The target is the head-tail adaptor protein from Alphaproteobacteria, or possibly one domain of it.

Target sequence (residues cited without a prefix): MNAFAAGINAIFADPNMARAALHRAGGAGDGAPVRVIFRAPDRIANWNEGRFVTDTIFIDVRVSDVAVLSTGDTFEIDGDLFEVRSDPVRDRERLCWAAEVREL

Starting antibody Fv (heavy chain H: and light chain L:, each numbered sequentially): VH: EVKLQESGGGLVQPGGSMKLSCVASGFTFSDSRMSWVRQSPEKGLEWVAEIRNKKKNYATHYAESVKGKFIISRDDSKSRLYLQMNSLRAEDTGIYYCVLEHLSELLIHYWGQGTSVTVSS VL: DIQLTQSPAFMAASPGEKVTITCSVSSSVSRVLLHWYQQKSETSPKPWIYGASNLVSGVPVRFSGSGSGTSYSLTISSMEAEDAATYYCQQHDRYPITFGGGTKLEIK

Folding the sequences together gives this model.
Amino acid sequence: MNAFAAGINAIFADPNMARAALHRAGGAGDGAPVRVIFRAPDRIANWNEGRFVTDTIFIDVRVSDVAVLSTGDTFEIDGDLFEVRSDPVRDRERLCWAAEVREL
Amino acid sequence: EVKLQESGGGLVQPGGSMKLSCVASGFTFSDSRMSWVRQSPEKGLEWVAEIRNKKKNYATHYAESVKGKFIISRDDSKSRLYLQMNSLRAEDTGIYYCVLEHLSELLIHYWGQGTSVTVSS
Amino acid sequence: DIQLTQSPAFMAASPGEKVTITCSVSSSVSRVLLHWYQQKSETSPKPWIYGASNLVSGVPVRFSGSGSGTSYSLTISSMEAEDAATYYCQQHDRYPITFGGGTKLEIK
Repeated sequence: MNAFAAGINAIFADPNMARAALHRAGGAGDGAPVRVIFRAPDRIANWNEGRFVTDTIFIDVRVSDVAVLSTGDTFEIDGDLFEVRSDPVRDRERLCWAAEVREL
Repeated sequence: EVKLQESGGGLVQPGGSMKLSCVASGFTFSDSRMSWVRQSPEKGLEWVAEIRNKKKNYATHYAESVKGKFIISRDDSKSRLYLQMNSLRAEDTGIYYCVLEHLSELLIHYWGQGTSVTVSS
Repeated sequence: DIQLTQSPAFMAASPGEKVTITCSVSSSVSRVLLHWYQQKSETSPKPWIYGASNLVSGVPVRFSGSGSGTSYSLTISSMEAEDAATYYCQQHDRYPITFGGGTKLEIK
């Protein structure tokens, strides 16, 4: 295992960096336990103050945990459900999928 | 064993009001995503309203046909779902189901047996 | 609002016939949030197929579902008398949640 892969595994094991989730291919079945990085920026949508922040939710998951990640897959995190919206992007340097999701 | 039992239906005059109740058991009601669905011969199945749990601030959503007339609510301490129906019209006649959505698929996995509402002069 | 149009509204099939029921959706929806329900006379609807193609536990394997985007179908490979019922499609992609108008399936 090279140092880069060991660093990625440590990040996903860290309870402050990663969260427990259930991954469901095509949204079906009981779900497989995986660790994910959940990235939801702060949302400030205040039309009266003239500020607008576009929020986009991303989930990162290791390829070793999910070999194939596709649109229509779901992640359940602490009772909230998220659907993969667009084709996931593989991060060559991190051995991870990065996926844009929407909360259902 | 999940159980959903509706009550409060009956005959009501046009313009009248009625409050439906649903008693729930066999699951953690306070975590649930609950809805009312109605059925009539003319329109088939029609979703009426949904209420989210405390984590989602009890957010509500309504079908356009009932918005401003109906109020969905819940009492987590009593495991009860309610539907306050006001300004009732003939088109509101039907069987009203209390339903539980399954969290993992948002499928309506459990349906009550329904309570009949008839709006007639 | 997303309209679901089921076709046909009514059909009858002989034992052993293949049956296909369609659900046309007015705007594209996620297939994982397209569901089917079976309802028999004098009973509440039952969940039947979820996520377009996944059979609910206990549903006979002669049933299948397919589709994506705006076009979905429910198929019975070989009709049996117990399959006589009304079938509804439903989308949970966007509010308001909507159902199709139903397909009443009878046995000949």

All structures and binding changes here are a computational model's predictions, not experimental observations.

## Variant 1: L:D93K

L:D93, in CDR-L3, forms a salt bridge and a backbone hydrogen bond with target R102. Is L:D93K predicted to bind more strongly than the starting design, our first incumbent?

Result: No, much more weakly. The model cannot place the binder reliably. The likely cause is charge reversal, which puts a lysine beside an arginine and turns attraction into repulsion.

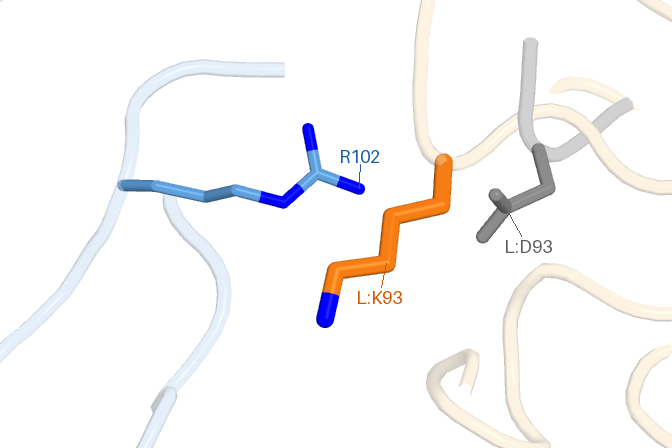
L:D93K near target R102, with the old side chain gray, the new one orange and target residues blue. The close-ups each come from a single predicted structure, whose polar contacts are dashed; the text follows the consensus of the predictions, so the two can differ.

## Variant 2: L:V32S/L:P96S

L:V32, in CDR-L1, rests against target G26, G72 and E83, while L:P96, in CDR-L3, has no lasting contact. Would making both serine change predicted binding?

Result: Yes, it becomes far weaker, with no dependable binding geometry. Serine may cover the glycine-lined patch poorly, or losing proline may loosen CDR-L3. The two effects cannot be separated.

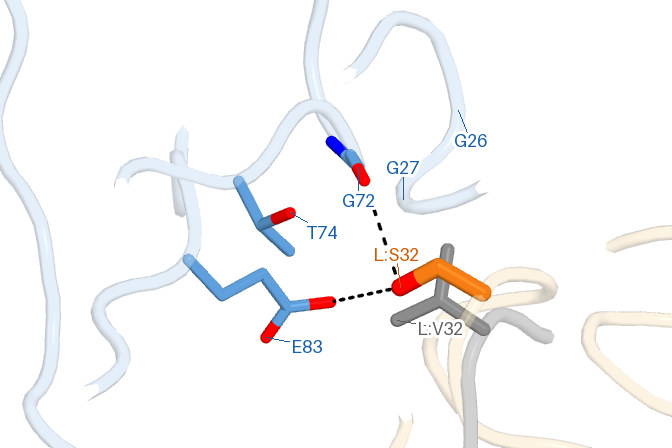
L:V32S with target G26, G27, G72, T74 and E83.

## Variant 3: H:R52F

H:R52, in CDR-H2, only grazes target L104. Should H:R52F be labelled a predicted gain, loss or neutral change?

Result: Loss. Phenylalanine makes no persistent contact, and the hydrogen bond from framework residue L:Y50 to the target's G29 backbone disappears. Arginine may support neighboring loops or complement the acidic target surface, though its own contacts explain little.

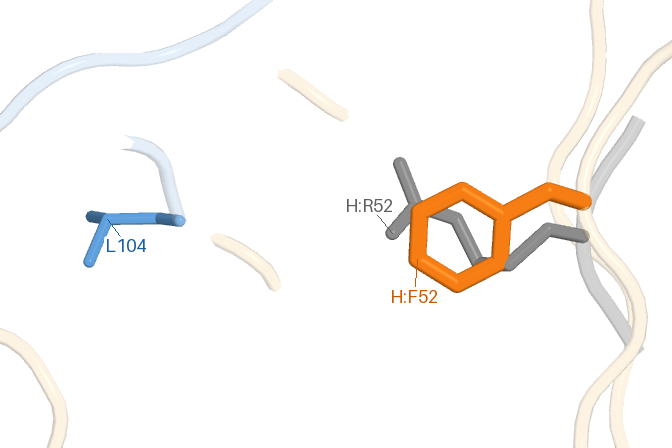
H:R52F beside target L104.

## Variant 4: H:L103W

H:L103, in CDR-H3, brushes target L81. How does H:L103W compare with the incumbent in predicted affinity?

Result: It matches closely and is not kept. Tryptophan hydrogen-bonds to E76 and lies against E76, G79 and D80, but L:Y50 loses its bond to G29. The new contacts may be offset by the cost of accommodating a large ring.

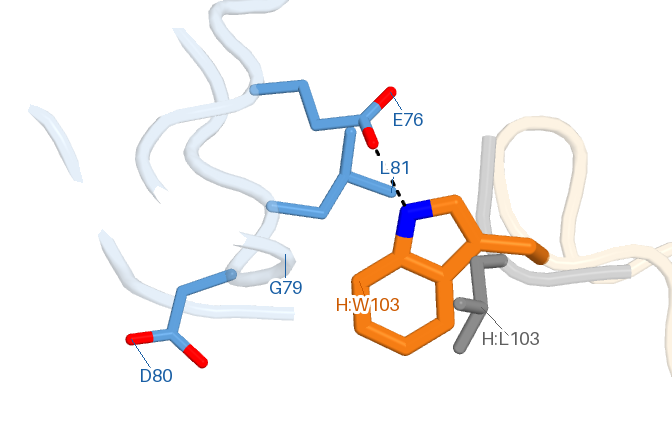
H:L103W with target E76, G79, D80 and L81.

## Variant 5: L:V32S/L:D93E

L:V32 sits against target G26, G72 and E83, and L:D93 pairs with R102. What happens to predicted binding with serine and glutamate in their places?

Result: It drops sharply, and the binder's placement becomes uncertain. Glutamate keeps the charge but may be too long for the pairing. Both variants containing L:V32S fare badly, which casts suspicion on serine without isolating it.

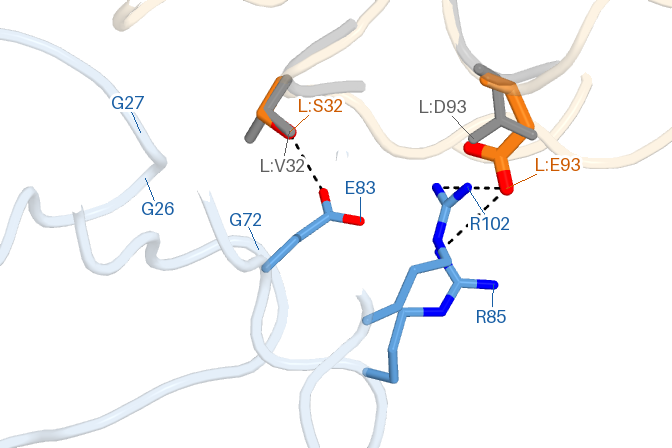
L:V32S/L:D93E with target G26, G27, G72, E83, R85 and R102.

## Variant 6: H:R33Y/L:L33S

H:R33, in CDR-H1, hydrogen-bonds to the backbone of target L104, and L:L33, in CDR-L1, packs against the same residue. Is H:R33Y/L:L33S expected to be a stronger binder than the incumbent?

Result: No, a far weaker one, with no reliable modelled complex. L104 ends the target chain shown, and these replacements probably disturb both the polar and the hydrophobic hold on it. Either could be responsible.

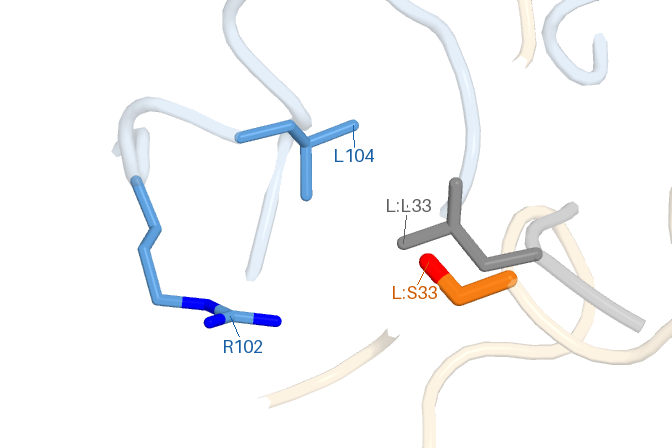
L:L33S near target R102 and L104.

## Variant 7: H:K55A

H:K55, in CDR-H2, hydrogen-bonds to the target's D78 backbone and forms a salt bridge with D80. Would H:K55A bind any differently in the model?

Result: Yes, more weakly. Alanine keeps no regular contact with the target. This acidic loop appears to favor a long, positively charged partner.

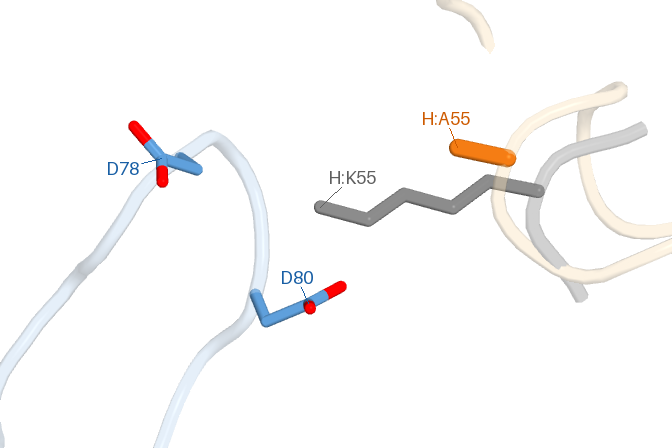
H:K55A with target D78 and D80.

## Variant 8: L:S30A

L:S30, in CDR-L1, hydrogen-bonds to target E83. Is L:S30A a gain, a loss or neutral for predicted binding?

Result: Loss. Alanine only skims E83 and R102. Since the replacement removes just a hydroxyl, the hydrogen bond it donated is probably worth keeping.

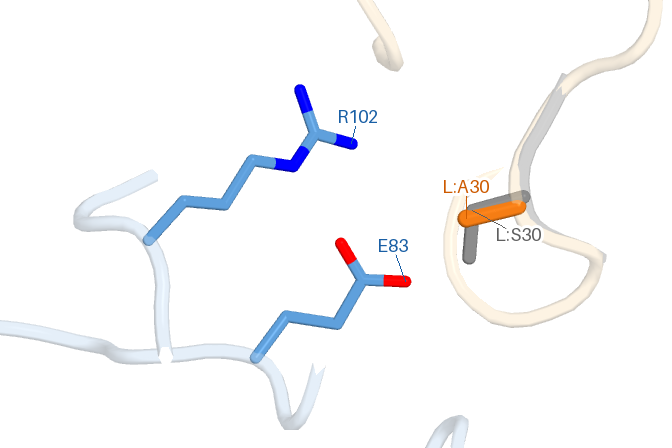
L:S30A with target E83 and R102.

## Variant 9: H:L103V

H:L103 makes only slight contact with target L81. How does the computed affinity of H:L103V compare with the incumbent's?

Result: It outperforms the incumbent and takes its place. Valine settles against G79. A compact, branched side chain may fit this turn better than leucine does, without the bulk of tryptophan, whose wider contacts brought no gain.

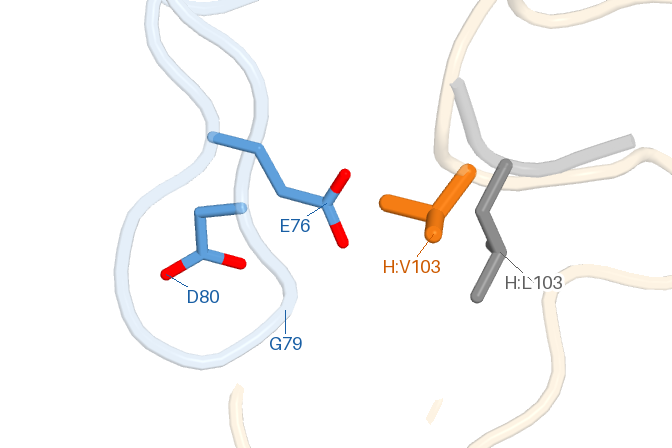
H:L103V with target E76, G79 and D80.

## Variant 10: H:K55R/H:S104K

In the new incumbent, H:K55 forms salt bridges with target D78 and D80 and hydrogen-bonds to the D78 backbone. H:S104, in CDR-H3, lightly touches R24, G27, E76 and L81. What happens to predicted binding with H:K55R/H:S104K?

Result: It increases, and both replacements are carried forward. H:R55 retains the backbone bond and the D80 bridge, though not the D78 bridge. H:K104 lies along R24 and reaches D30 to form a salt bridge. That new pairing is a plausible source of the gain, but neither replacement is tested alone.

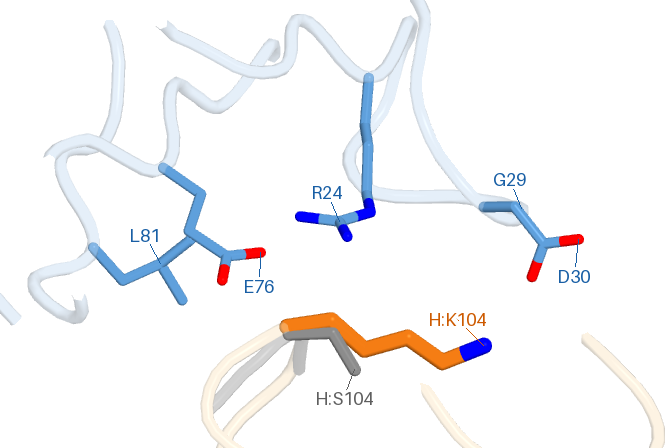
H:S104K with target R24, G29, D30, E76 and L81.

## Variant 11: H:H102I/L:V32I

H:H102, in CDR-H3, has no sustained target contact, and L:V32 now packs against target G72. Is H:H102I/L:V32I a stronger predicted binder than the incumbent?

Result: No, it is equivalent, so the incumbent stays. H:I102 also remains clear of the target, while L:I32 meets E83 as well as G72. Either both replacements matter little or their effects cancel.

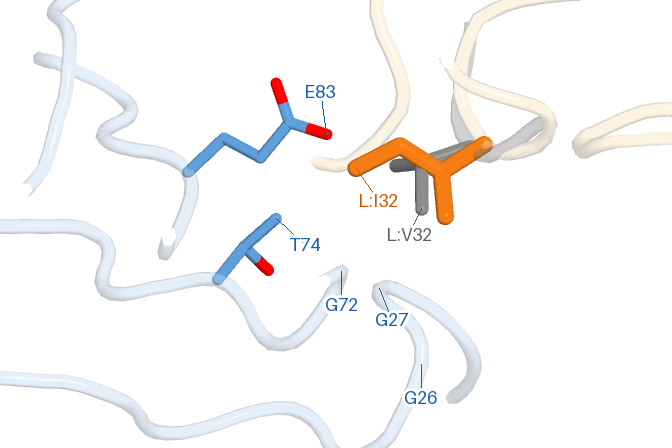
L:V32I with target G26, G27, G72, T74 and E83.

## Variant 12: H:R55T/H:L106Y

H:R55 engages the target's D78 backbone and D80, and H:L106, in CDR-H3, rests on target L104. Would H:R55T/H:L106Y alter predicted binding?

Result: Yes, it weakens greatly, and the model finds no convincing arrangement. Threonine lacks charge and reach, as alanine did at this position, while tyrosine may crowd L104. Their separate shares of the loss are unknown.

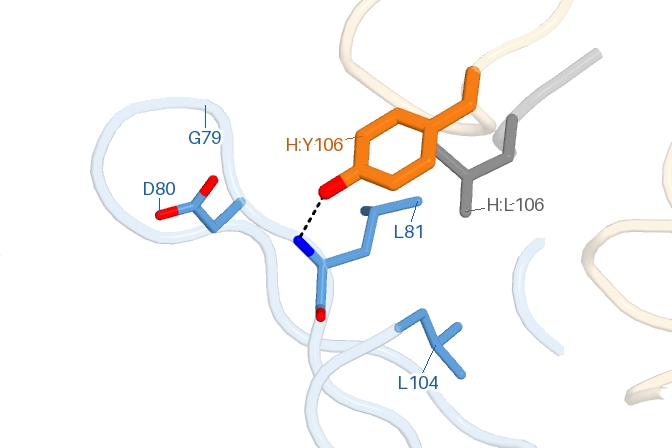
H:L106Y with target G79, D80, L81 and L104.

## Variant 13: H:E105D/L:V32I

H:E105, in CDR-H3, grazes target L81, and L:V32 contacts G72. Does H:E105D/L:V32I count as a predicted gain, loss or neutral change?

Result: Gain, and this becomes the incumbent. L:I32 again adds packing against E83, while H:D105 still only grazes L81. Because isoleucine brought no net gain alongside H:H102I, the shorter acid or the combination may matter. The contacts do not settle which.

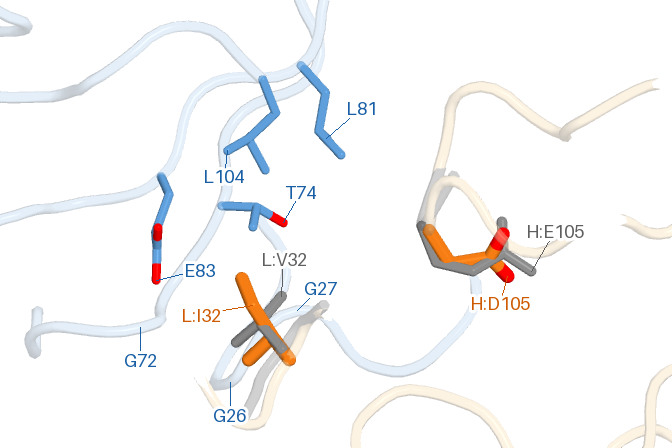
L:V32I/H:E105D with target G26, G27, G72, T74, L81, E83 and L104.

## Variant 14: H:R52W/L:N54D

H:R52 lies at the fringe of target D80, E103 and L104, and L:N54, in CDR-L2, just reaches A28. How does H:R52W/L:N54D compare with the incumbent in expected affinity?

Result: It falls far short. H:W52 skims E103 and L104, and L:D54 remains marginal at A28. H:L106 gains packing against L81, but H:V103 loses its current contacts with E76 and G79, and L:Y50 its bond to G29. As with phenylalanine, an aromatic at H:52 may shift the interface, although the added negative charge could also contribute.

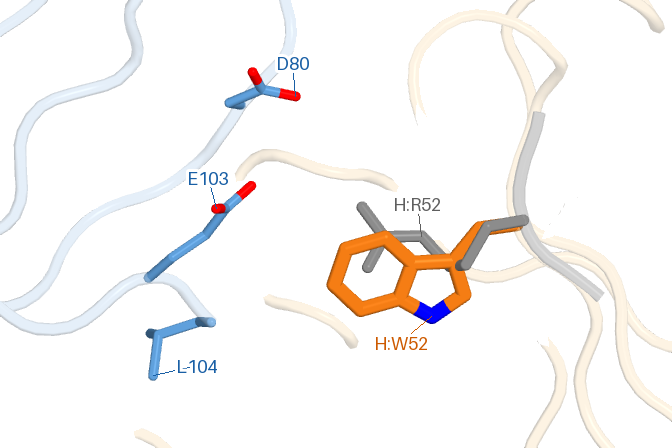
H:R52W with target D80, E103 and L104.

## Variant 15: H:D105N/L:L33M

H:D105 brushes target L81, and L:L33 packs against L104. What happens to predicted binding with H:D105N/L:L33M?

Result: It stays put, and the incumbent is retained. Asparagine still brushes L81 and methionine still covers L104, while L:D93 now sits near the like-charged E83. The charge at H:105 seems dispensable, and a similar hydrophobic residue seems acceptable at L:33, at least in combination.

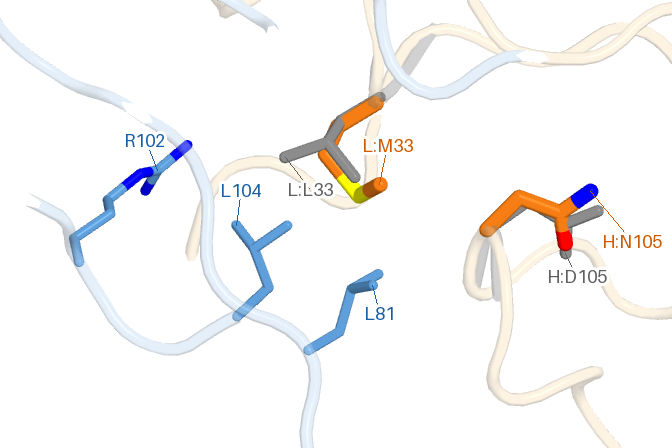
L:L33M/H:D105N with target L81, R102 and L104.

## What this target wants

The best design is variant 13, which carries H:K55R/H:L103V/H:S104K/H:E105D/L:V32I. It is predicted to bind far better than the starting design, and its interface is modelled with confidence.

Final sequence: VH: EVKLQESGGGLVQPGGSMKLSCVASGFTFSDSRMSWVRQSPEKGLEWVAEIRNKRKNYATHYAESVKGKFIISRDDSKSRLYLQMNSLRAEDTGIYYCVLEHVKDLLIHYWGQGTSVTVSS VL: DIQLTQSPAFMAASPGEKVTITCSVSSSVSRILLHWYQQKSETSPKPWIYGASNLVSGVPVRFSGSGSGTSYSLTISSMEAEDAATYYCQQHDRYPITFGGGTKLEIK

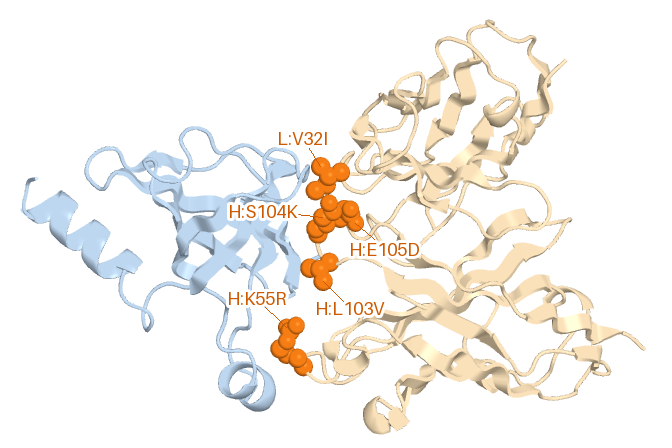
The final complex, with the target pale blue, the binder pale orange and side chains that differ from the start as orange spheres.

The predictions favor long, positive side chains facing the target's acids: H:R55 at D78 and D80, H:K56 (never varied) at D80 and E103, and H:K104 at D30. Target R102 calls for the opposite charge, supplied by L:D93. Hydrogen bonds run from L:S30 to E83, from H:R33 to the L104 backbone and from L:Y50 to the G29 backbone.

For packing, the model favors aliphatic residues: compact H:V103 against E76 and G79, L:I32 against G72 and E83, and H:L106 and L:L33 around L104. Extra bulk at H:103 brings no predicted benefit.

The clearest changes to avoid are a positive charge at L:93, alanine at H:55 or L:30, and phenylalanine in place of H:R52. Serine at L:32, L:33 or L:96, glutamate at L:93, tyrosine at H:33 or H:106, threonine at H:55, tryptophan at H:52 and aspartate at L:54 are also suspect, though their predicted losses come only from paired replacements.